Scientist: The target is a bacterial cupin type-2 domain-containing protein, and the binder is an antibody Fv. Both sequences come first, with residues numbered sequentially along each chain.
Target: MSSFRARWDDLPEREVLTNNFRTAMTGKETGVNRIRWIHPTVVPTHSHPDCEQTVIVTKGRIIFTVEDDEFTLEPGEIAILPRNVPHGGRSIEGEAEFIEIFAPTRIENLLGFVGSSSMPDPDEGTGA
Starting Fv: VH: EVKLVESGGGLGQPGGSLRLSCATSGFTLSKYAMNWARQPPGKALEWLGFILDKFHGETTEYSASVKGRFTISRDNSQGILYLQMNTLRAEDSATYYCARGNPKGFDYWGQGTSVTVSS VL: DVLMTQTPLSLPVSLGDQASISCRFSQSSPYGDPSYFLEWYLQKSGQSPKLLIYKASDRASGVPDRFSGSGSGTDFTLKISRVEAEDLGVYYCFQGLRLPLTFGGGTKLEIK

This is the structural model for those sequences.
């Protein structure tokens, strides 16, 4: 398995808020998360002074709040949040998934992964 | 069985350098985040920094007390974790531990290696 | 920084007593619930720390069920239902929620 690619389902996933699950992979310049929400999920309003965030919905629908505005994001829709823009969100129903991209990468998104990876060890097949 | 063994401690001079090693066995080092912590005599544990696993970029982070002076690195093929300690200070005197990271916590620790920096 | 305030600093007990140790986070995060990132460690005299509890309440492998962790928000408690001699030592809480990662100041469990 190449160090340049992975499958989301092969990477470890960690619940970081109630019903809010994060999988992460980072490059040198950007960090990428897959976020999975199970209803009900709420992410309180916050902002990022040191990075820009992109959200791309891939499954289900979410309510996204930006400053004083609230809107629904559906699969294929994108939101881009420059530094310091307040934002948050909540689930609507069932399960939703979206990709987050941070530039530069946010190290705090990796704190749930201060442990082992679920990825197969490249060396595991040598003993078989 | 997972095993961690620190070495390289001893007497250091202010402004000098030491390199600590943590020999690992029983697991594939590149798959795990690894941590360094220290404990001055009679004092609380202090986290110093980590190096993340290969799939999380082997990203390093440090506590403010050592950032810019200490560097964490590792040799995955030999299974050895390192702590390079530069610009030593008297307050760096402590027992130094390496610990294996796990989403369930620091599940294995070494026995520690003592560092004394003359005042 | 997230400050981890442990109380008490010293907890004298008789064997068989219940013991209770408190740990408080100075702040929370919209990126993670403190309870998912709160751990407890025991360091016996002359030994390395050992993991007792992770995710605030889950016991690590081999940890007796007389140890229990609880709490929510930023306030957490470790309880030992019946203290045994092997439980003596210094207890540390730890947070992995925000950088820098931090330990509490420690609570020494000792015979009175």
């Amino acid at each position: 398995m190449s160090s340049f690619r992975a499958r989301w389902d092969d990477l470890p996933e960690r619940e970081v808020l109630t019903n809010n699950f994060r999988t992460a992979m980072t490059g040198k310049e950007t960090g990428v998360n897959r976020i999975r929400w199970i209803h009900p999920t709420v992410v309180p309003t916050h902002s990022h002074p040191d990075c820009e965030q992109t959200v791309i919905v891939t499954k289900g629908r979410i309510i996204f709040t930006v400053e004083d505005d609230e809107f629904t994001l559906e699969p294929g829709e994108i939101a881009i949040l420059p530094r310091n823009v307040p934002h948050g969100g909540r689930s609507i129903e069932g399960e939703a998934e979206f990709i987050e991209i941070f530039a530069p990468t946010r190290i705090e998104n990796l704190l749930g992964f201060v442990g082992s990876s679920s990825m197969p060890d490249p060396d595991e097949g040598t003993g078989a | 069985e997972v095993k961690l063994v620190e070495s390289g401690g001893g007497l250091g001079q202010p402004g000098g350098s030491l390199r600590l090693s943590c020999a690992t066995s029983g697991f594939t080092l590149s798959k795990y985040a690894m941590n360094w912590a220290r404990q001055p005599p009679g004092k609380a544990l202090e986290w110093l920094g980590f190096i993340l696993d290969k799939f999380h970029g082997e990203t390093t982070e440090y506590s403010a007390s050592v950032k810019g002076r200490f560097t964490i690195s590792r040799d995955n093929s030999q299974g050895i974790l390192y702590l390079q300690m530069n610009t030593l200070r008297a307050e760096d005197s402590a027992t130094y531990y390496c610990a294996r990271g796990n989403p369930k916590g620091f599940d294995y620790w070494g026995q520690g290696t003592s560092v004394t920096v003359s005042s | 920084d997230v400050l981890m305030t442990q109380t008490p600093l010293s907890l004298p007990v008789s064997l068989g007593d219940q013991a209770s140790i408190s740990c408080r986070f100075s702040q929370s995060s919209p990126y993670g619930d403190p309870s998912y990132f709160l751990e407890w460690y025991l360091q016996k005299s002359g030994q390395s720390p050992k993991l007792l509890i992770y995710k605030a309440s889950d016991r690590a492998s081999g940890v007796p069920d007389r140890f229990s962790g609880s709490g929510s928000g930023t306030d957490f408690t470790l309880k030992i239902s019946r203290v045994e001699a092997e439980d003596l030592g210094v207890y540390y809480c730890f947070q992995g929620l925000r950088l820098p990662l931090t330990f509490g100041g420690g609570t020494k469990l000792e015979i009175k």
Where does the binder sit, and how firm is the evidence?

Colleague: Nobody has measured binding here: the structures and the effects we discuss are all output from a structure prediction model. In the starting pose, the heavy chain covers target helix residues I107 and L110 and the loop from L111 to M119, with K31 reaching D121 and E124. Heavy-chain H56 reaches strand residue A24. The light chain lies along the strand from R14 to L17 and touches H46, H48 and R106. Light-chain L99 and L101 meet L111.

Scientist: The first round pairs heavy-chain Y32D with light-chain F37G. What is at stake?

Colleague: Y32 rests on target S116, and F37 lies against R14 and V16. The double variant is predicted to bind worse, so the parent stays. The model settles on no dependable pose, leaving no new contacts to read. Both substitutions remove an aromatic ring, which may cost contact surface, but the pair can't be split.

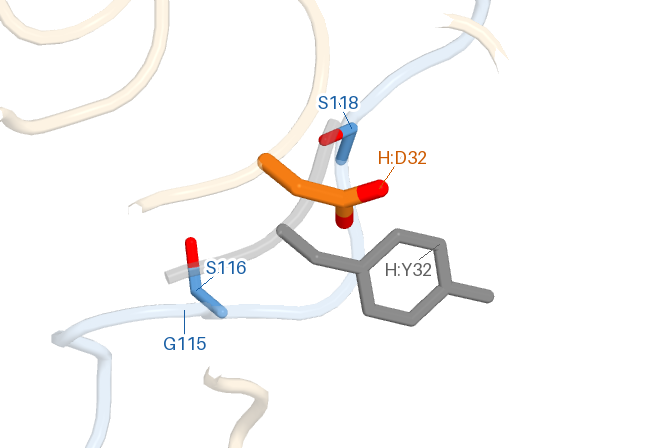
Close-up of heavy-chain Y32D near target G115, S116 and S118, with the old side chain gray, the new one orange and the target's residues blue. Each close-up shows one of several predicted models, with close polar atoms joined by dashes; only those that persist from model to model count as bonds in the text.

Scientist: Next, heavy-chain N35A with light-chain L97F. Do those residues touch much?

Colleague: Hardly. N35 grazes target V114 and L97 grazes L111. Even so, the prediction is for worse binding, and the parent is unchanged. Again the variant has no trustworthy placement. Such sparse contacts don't explain the loss, or say which substitution matters.

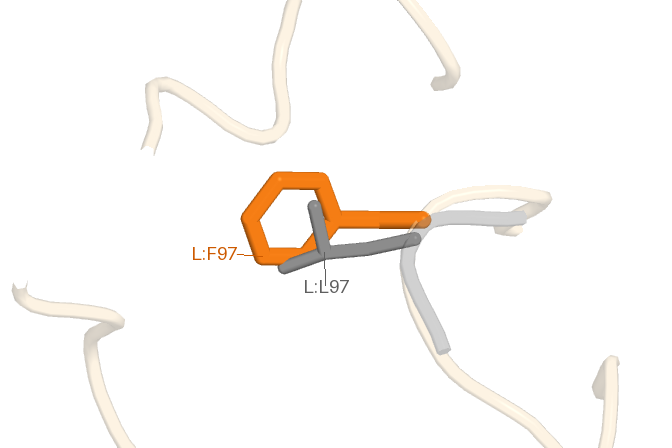
Close-up of light-chain L97F, where no target residue is close enough to be drawn.

Scientist: This round has light-chain L97V alone. Is a smaller hydrophobic residue tolerated?

Colleague: L97 only skims target L111, yet L97V by itself is predicted to bind worse. The parent keeps its leucine. No reliable pose emerges, and the slight contact with L111 doesn't account for the result. What we can say is that the model disfavors this change even without a partner.

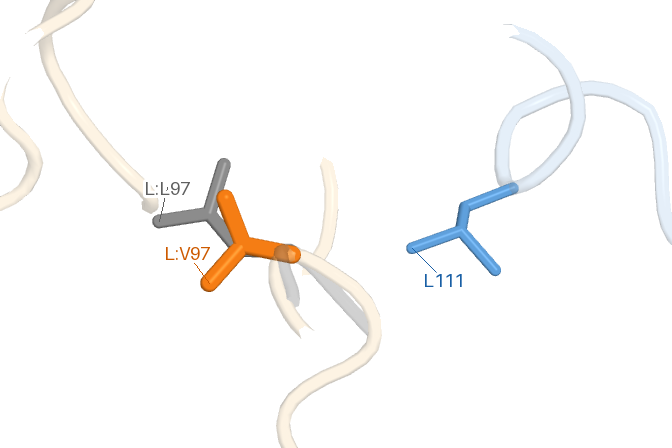
Close-up of light-chain L97V near target L111.

Scientist: Now light-chain F37T/L97V. What does F37 contribute?

Colleague: Its ring lies against target R14 and V16, while L97 has that faint touch on L111. Together the substitutions are predicted to bind worse than the parent, which carries on as before. The interface can't be placed with confidence. Since L97V is already unfavorable alone, this round can't show what F37T adds, though threonine does give up the aromatic surface.

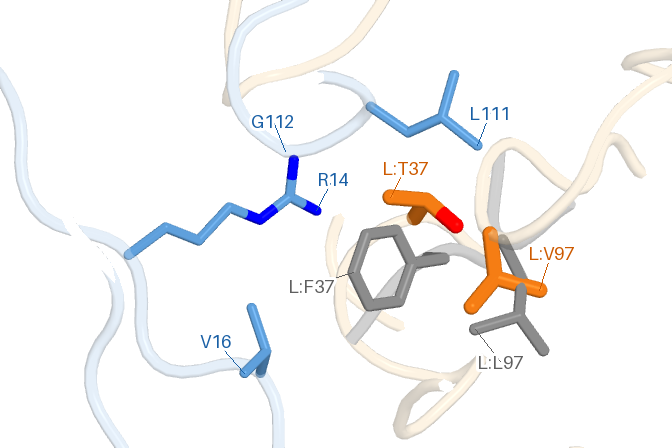
Close-up of light-chain F37T/L97V, laid onto the earlier design's pose, near target R14, V16, L111 and G112.

Scientist: Heavy-chain H56N comes next. What would the histidine be giving up?

Colleague: H56 hydrogen-bonds through its side chain to the backbone of target A24 and lies against A24, L110 and F113. H56N is predicted to bind better, and it becomes part of the parent. N56 now hydrogen-bonds to the backbone of T26, rests on T26 and bonds to S118. Nearby, heavy-chain F55 gains M25, while heavy-chain L52 loses L110 and light-chain F37 loses R14. A likely reason is that asparagine is compact and polar, so it can bond here without needing much room.

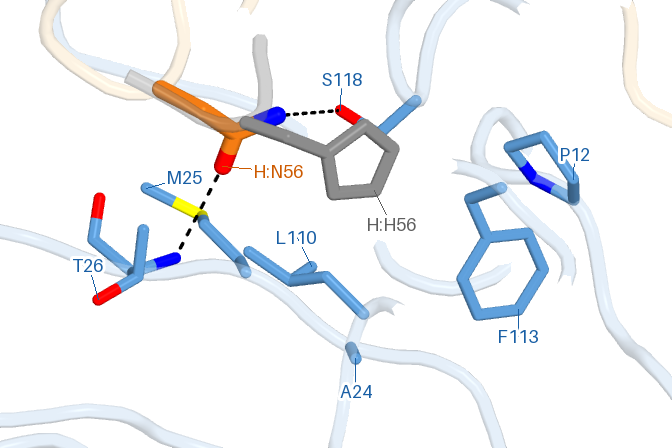
Close-up of heavy-chain H56N near target P12, A24, M25, T26, L110, F113 and S118.

Scientist: Then heavy-chain G101A with light-chain Y36D?

Colleague: G101 brushes target V114, G115 and S116. Y36 does more: it hydrogen-bonds to E15 and covers E15, V16 and L17. Here the predicted binding is far worse, so neither substitution is kept. The model offers no confident arrangement. An aspartate near E15 would set two negative charges close together and lose the ring, a plausible cause, but G101A may contribute too.

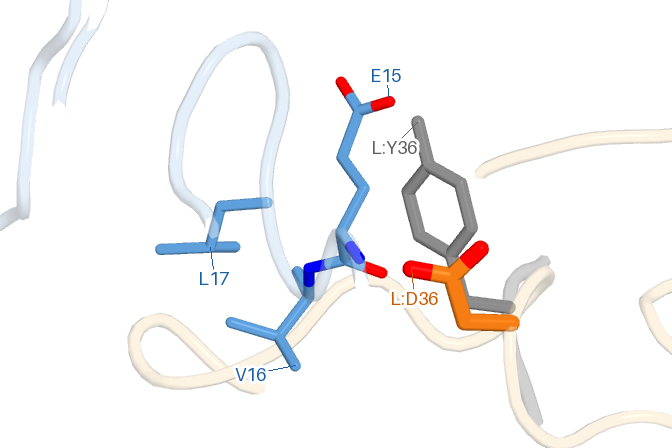
Close-up of light-chain Y36D, laid onto the earlier design's pose, near target E15, V16 and L17.

Scientist: What about heavy-chain F55Y with light-chain D33S?

Colleague: F55 sits among target R5, A6, L11, M25 and M119. D33 pairs backbone to backbone with V16 and rests on L17. The pair is predicted to bind far worse, and the parent retains both original residues. No pose is firm enough to interpret. F55Y puts a polar hydroxyl on a ring with largely hydrophobic neighbors, which may hurt, but D33S could be equally responsible.

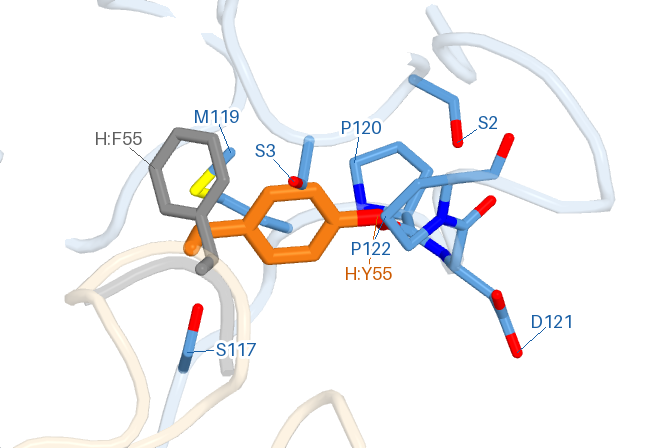
Close-up of heavy-chain F55Y near target S2, S3, S117, M119, P120, D121 and P122.

Scientist: Two light-chain substitutions to valine follow, P30V/G96V. What do those positions meet?

Colleague: P30 lies against target H46, and G96 just reaches L111. With both valines, the design is predicted to bind better, and both join the parent. V30 stays on H46, while V96 lightly meets L111 and G112. Elsewhere, the backbone of heavy-chain G57 bonds to K28, heavy-chain P103 reaches F113 and light-chain K55 reaches R14, though heavy-chain F50 loses V114. The extra hydrophobic surface at position 96 may help; the credit belongs to the pair.

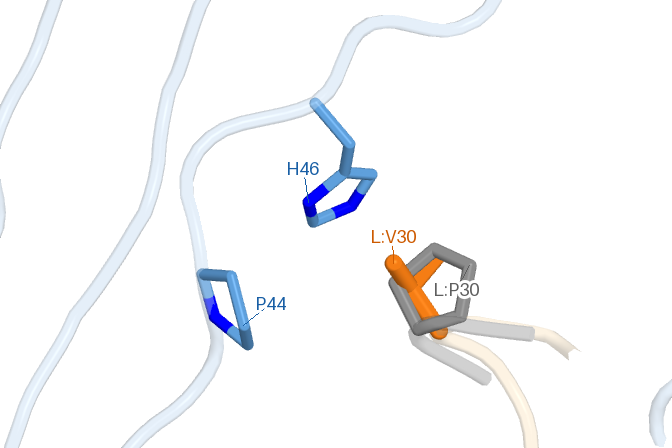
Close-up of light-chain P30V near target P44 and H46.

Scientist: Position 36 returns, in light-chain Y36T/L99M. Could threonine stand in for the tyrosine?

Colleague: Y36 bonds to target R14 through its backbone and to E15 through its side chain, and it covers E15, V16 and L17. L99 touches I107, E108 and L111, with a backbone bond to E108. The double substitution is predicted to bind far worse, so the parent holds. T36 keeps the backbone bond to R14 and bonds to the backbone of E15, but no longer covers V16 or L17. M99 keeps only L111. Lost hydrophobic contact is the likely reason, from either position or both.

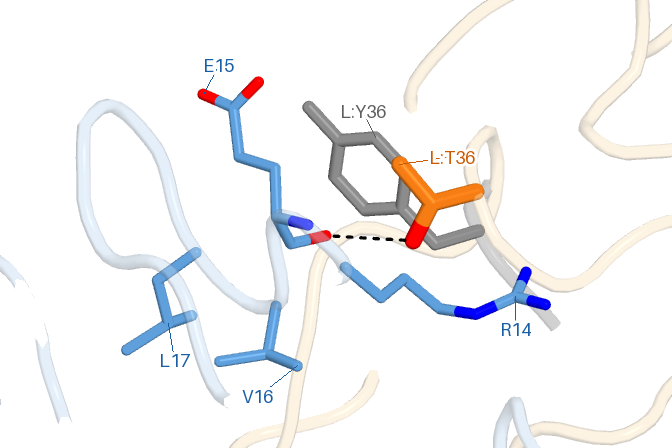
Close-up of light-chain Y36T near target R14, E15, V16 and L17.

Scientist: Next is a heavy-chain pair, G57A/P103E. What are the starting contacts?

Colleague: The backbone of G57 bonds to target K28, and P103 rests on F113 and G115. This round is predicted to bind better, and the parent takes on both substitutions. A57 now lies against G27 and K28, while E103 makes a backbone hydrogen bond to R14. Glutamate's negative charge may also suit a neighborhood containing R14, although the listed bond isn't from its side chain. The two effects aren't separated.

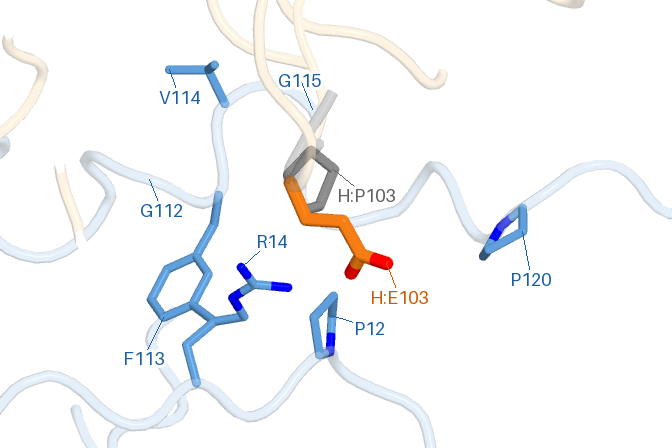
Close-up of heavy-chain P103E near target P12, R14, G112, F113, V114, G115 and P120.

Scientist: Heavy-chain N102I with light-chain V30K: does a lysine find something useful?

Colleague: In the parent, N102 lightly meets target G112 and V114, and V30 covers H46. The variant is predicted to bind far worse, and V30 and N102 remain. K30 does find D121, an oppositely charged partner, and I102 grazes R14 and L111. But heavy-chain F50 loses L111, and light-chain Y31 loses its backbone bond to R22 and its contact with H46. One new charged neighbor probably doesn't repay those losses; which substitution causes them is unclear.

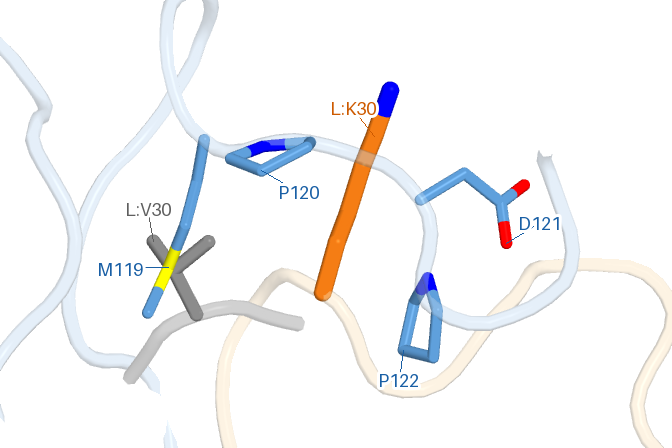
Close-up of light-chain V30K near target M119, P120, D121 and P122, with the old binder laid onto the new pose.

Scientist: Now heavy-chain L52R/N56Y, a charge and a large ring side by side.

Colleague: L52 touches target T26, I107, L110 and V114 lightly. N56 bonds to the backbone of T26 and rests on T26 and L110. The prediction is far worse binding, leaving the parent intact. No dependable pose forms. Arginine's charge fits poorly with mostly hydrophobic neighbors, and tyrosine is much bulkier than asparagine; either could be to blame.

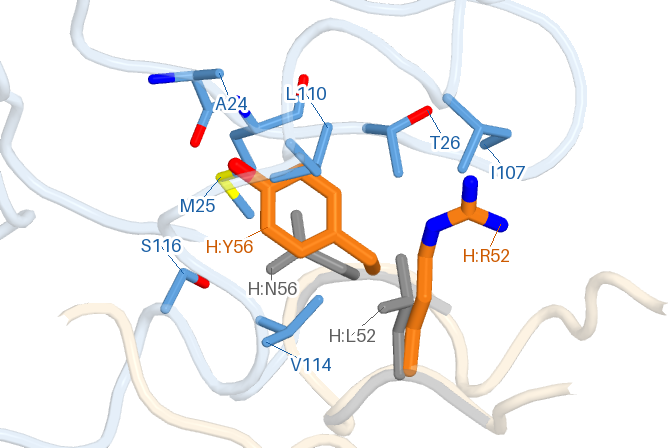
Close-up of heavy-chain L52R/N56Y, laid onto the earlier design's pose, near target A24, M25, T26, I107, L110, V114 and S116.

Scientist: Light-chain R98K keeps the positive charge. Does that matter for its partner?

Colleague: R98 forms a salt bridge with target E108 and lies against it. With lysine, predicted binding is about the same, so the parent keeps R98. K98 only skims E108 and L111, while heavy-chain Y32 picks up S116. The salt bridge therefore seems to carry little weight in the prediction, perhaps because the positive charge remains nearby.

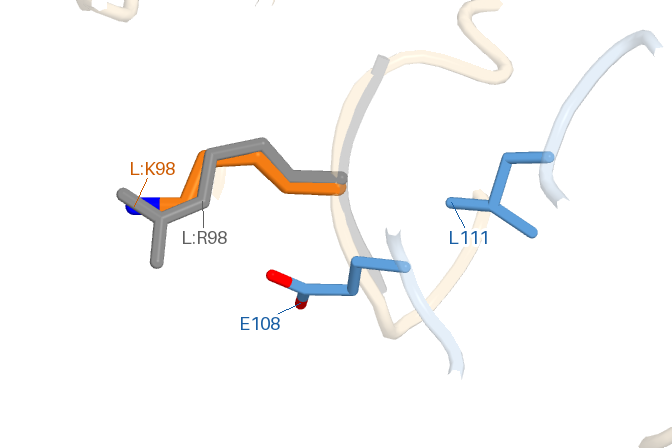
Close-up of light-chain R98K near target E108 and L111.

Scientist: Position 56 again, in heavy-chain D53N/N56M. Which contacts are exposed to change?

Colleague: D53 grazes target G115; N56 has its side-chain bond to the T26 backbone and rests on T26 and L110. Together the substitutions are predicted to bind far worse, and the parent stands. There are gains: N53 bonds to the backbone of S116, and M56 spreads over A24, T26, L110 and F113. However, methionine can't replace asparagine's hydrogen bond, and light-chain R98 loses its salt bridge. The lost polar bond at 56 is a plausible factor, not an isolated one.

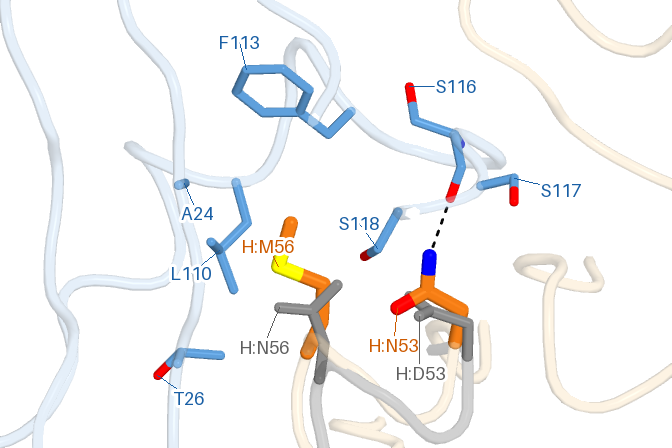
Close-up of heavy-chain D53N/N56M near target A24, T26, L110, F113, S116, S117 and S118.

Scientist: Then heavy-chain L52E with light-chain R98G?

Colleague: L52 has those light contacts with target T26, I107, L110 and V114, and R98 pairs with E108. The result is predicted to bind far worse, so both parent residues survive. The pose is too uncertain to give contacts. A charged glutamate among hydrophobic neighbors is a reasonable suspect, but R98G also removes a whole side chain.

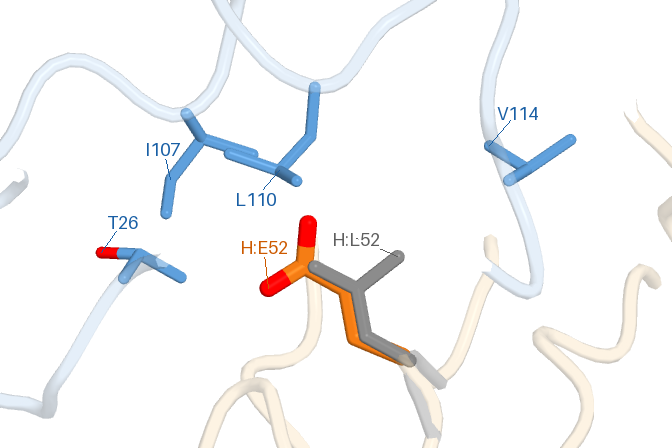
Close-up of heavy-chain L52E, laid onto the earlier design's pose, near target T26, I107, L110 and V114.

Scientist: The next round joins light-chain Y31L to R98K. What does Y31 hold?

Colleague: Its backbone bonds to target R22, its side chain bonds to H48, and it lies against H46, H48 and R106. R98 has the salt bridge to E108. The pair is predicted to bind better, and both substitutions enter the parent. L31 keeps the R22 bond and H46 but gives up H48 and R106; K98 again only brushes E108 and L111. Because R98K alone changes little, the gain points to Y31L or to the combination. The reduced contacts don't explain it.

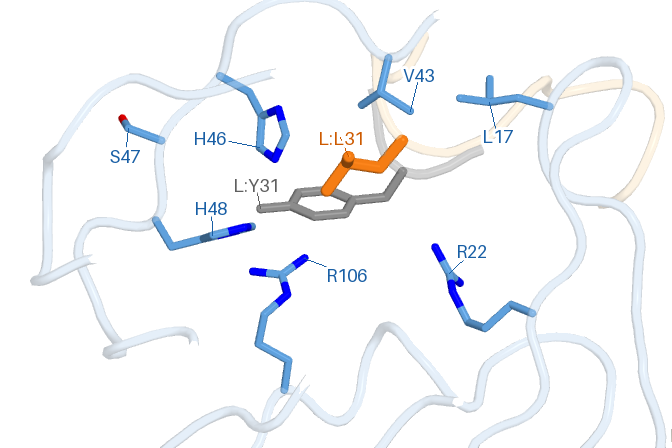
Close-up of light-chain Y31L near target L17, R22, V43, H46, S47, H48 and R106.

Scientist: Where does that leave the design?

Colleague: This last parent is the best overall, predicted to bind far better than the start. It carries heavy-chain H56N/G57A/P103E and light-chain P30V/Y31L/G96V/R98K.
Final Fv: VH: EVKLVESGGGLGQPGGSLRLSCATSGFTLSKYAMNWARQPPGKALEWLGFILDKFNAETTEYSASVKGRFTISRDNSQGILYLQMNTLRAEDSATYYCARGNEKGFDYWGQGTSVTVSS VL: DVLMTQTPLSLPVSLGDQASISCRFSQSSVLGDPSYFLEWYLQKSGQSPKLLIYKASDRASGVPDRFSGSGSGTDFTLKISRVEAEDLGVYYCFQVLKLPLTFGGGTKLEIK

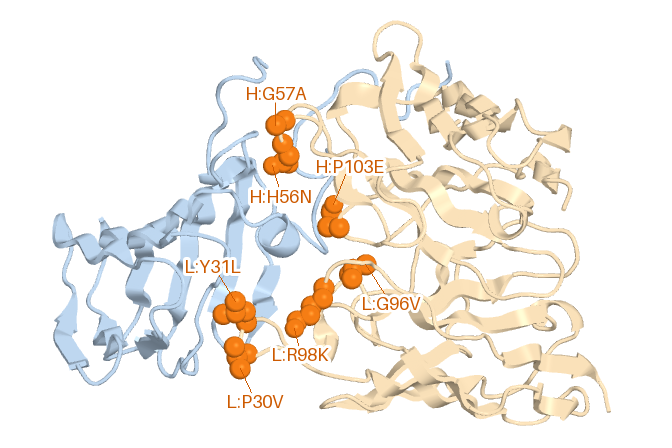
The whole final complex, with the target pale blue, the binder pale orange and the side chains that differ from the start shown as orange spheres.

Scientist: So what does this target want from a binder?

Colleague: The predictions favor hydrophobic side chains over target I107, L110, L111 and V114: heavy-chain F50 and L52, and light-chain L99 and L101. Charge at heavy-chain 52 is best avoided, since both charged versions fare far worse, though each has a partner. Heavy-chain F55 fills the area around S3, M25 and M119, and its one replacement, also paired, does badly.

At heavy-chain 56, they favor a small polar residue that bonds to the T26 backbone. Asparagine improves on histidine by itself; tyrosine and methionine appear only in poor pairs.

Along the R14 to L17 strand, light-chain Y36 looks valuable for its ring and its bond to E15. Aspartate and threonine both accompany far worse predictions, never alone. F37 is probably worth keeping too, and heavy-chain E103 suits the R14 side, as part of a favorable pair.

Near H46, light-chain V30 and L31 suggest a modest hydrophobic patch, where lysine at 30 is a risk. Light-chain 98 accepts arginine or lysine equally well. Leave light-chain L97 alone: valine there is unfavorable even by itself, for reasons the contacts don't reveal.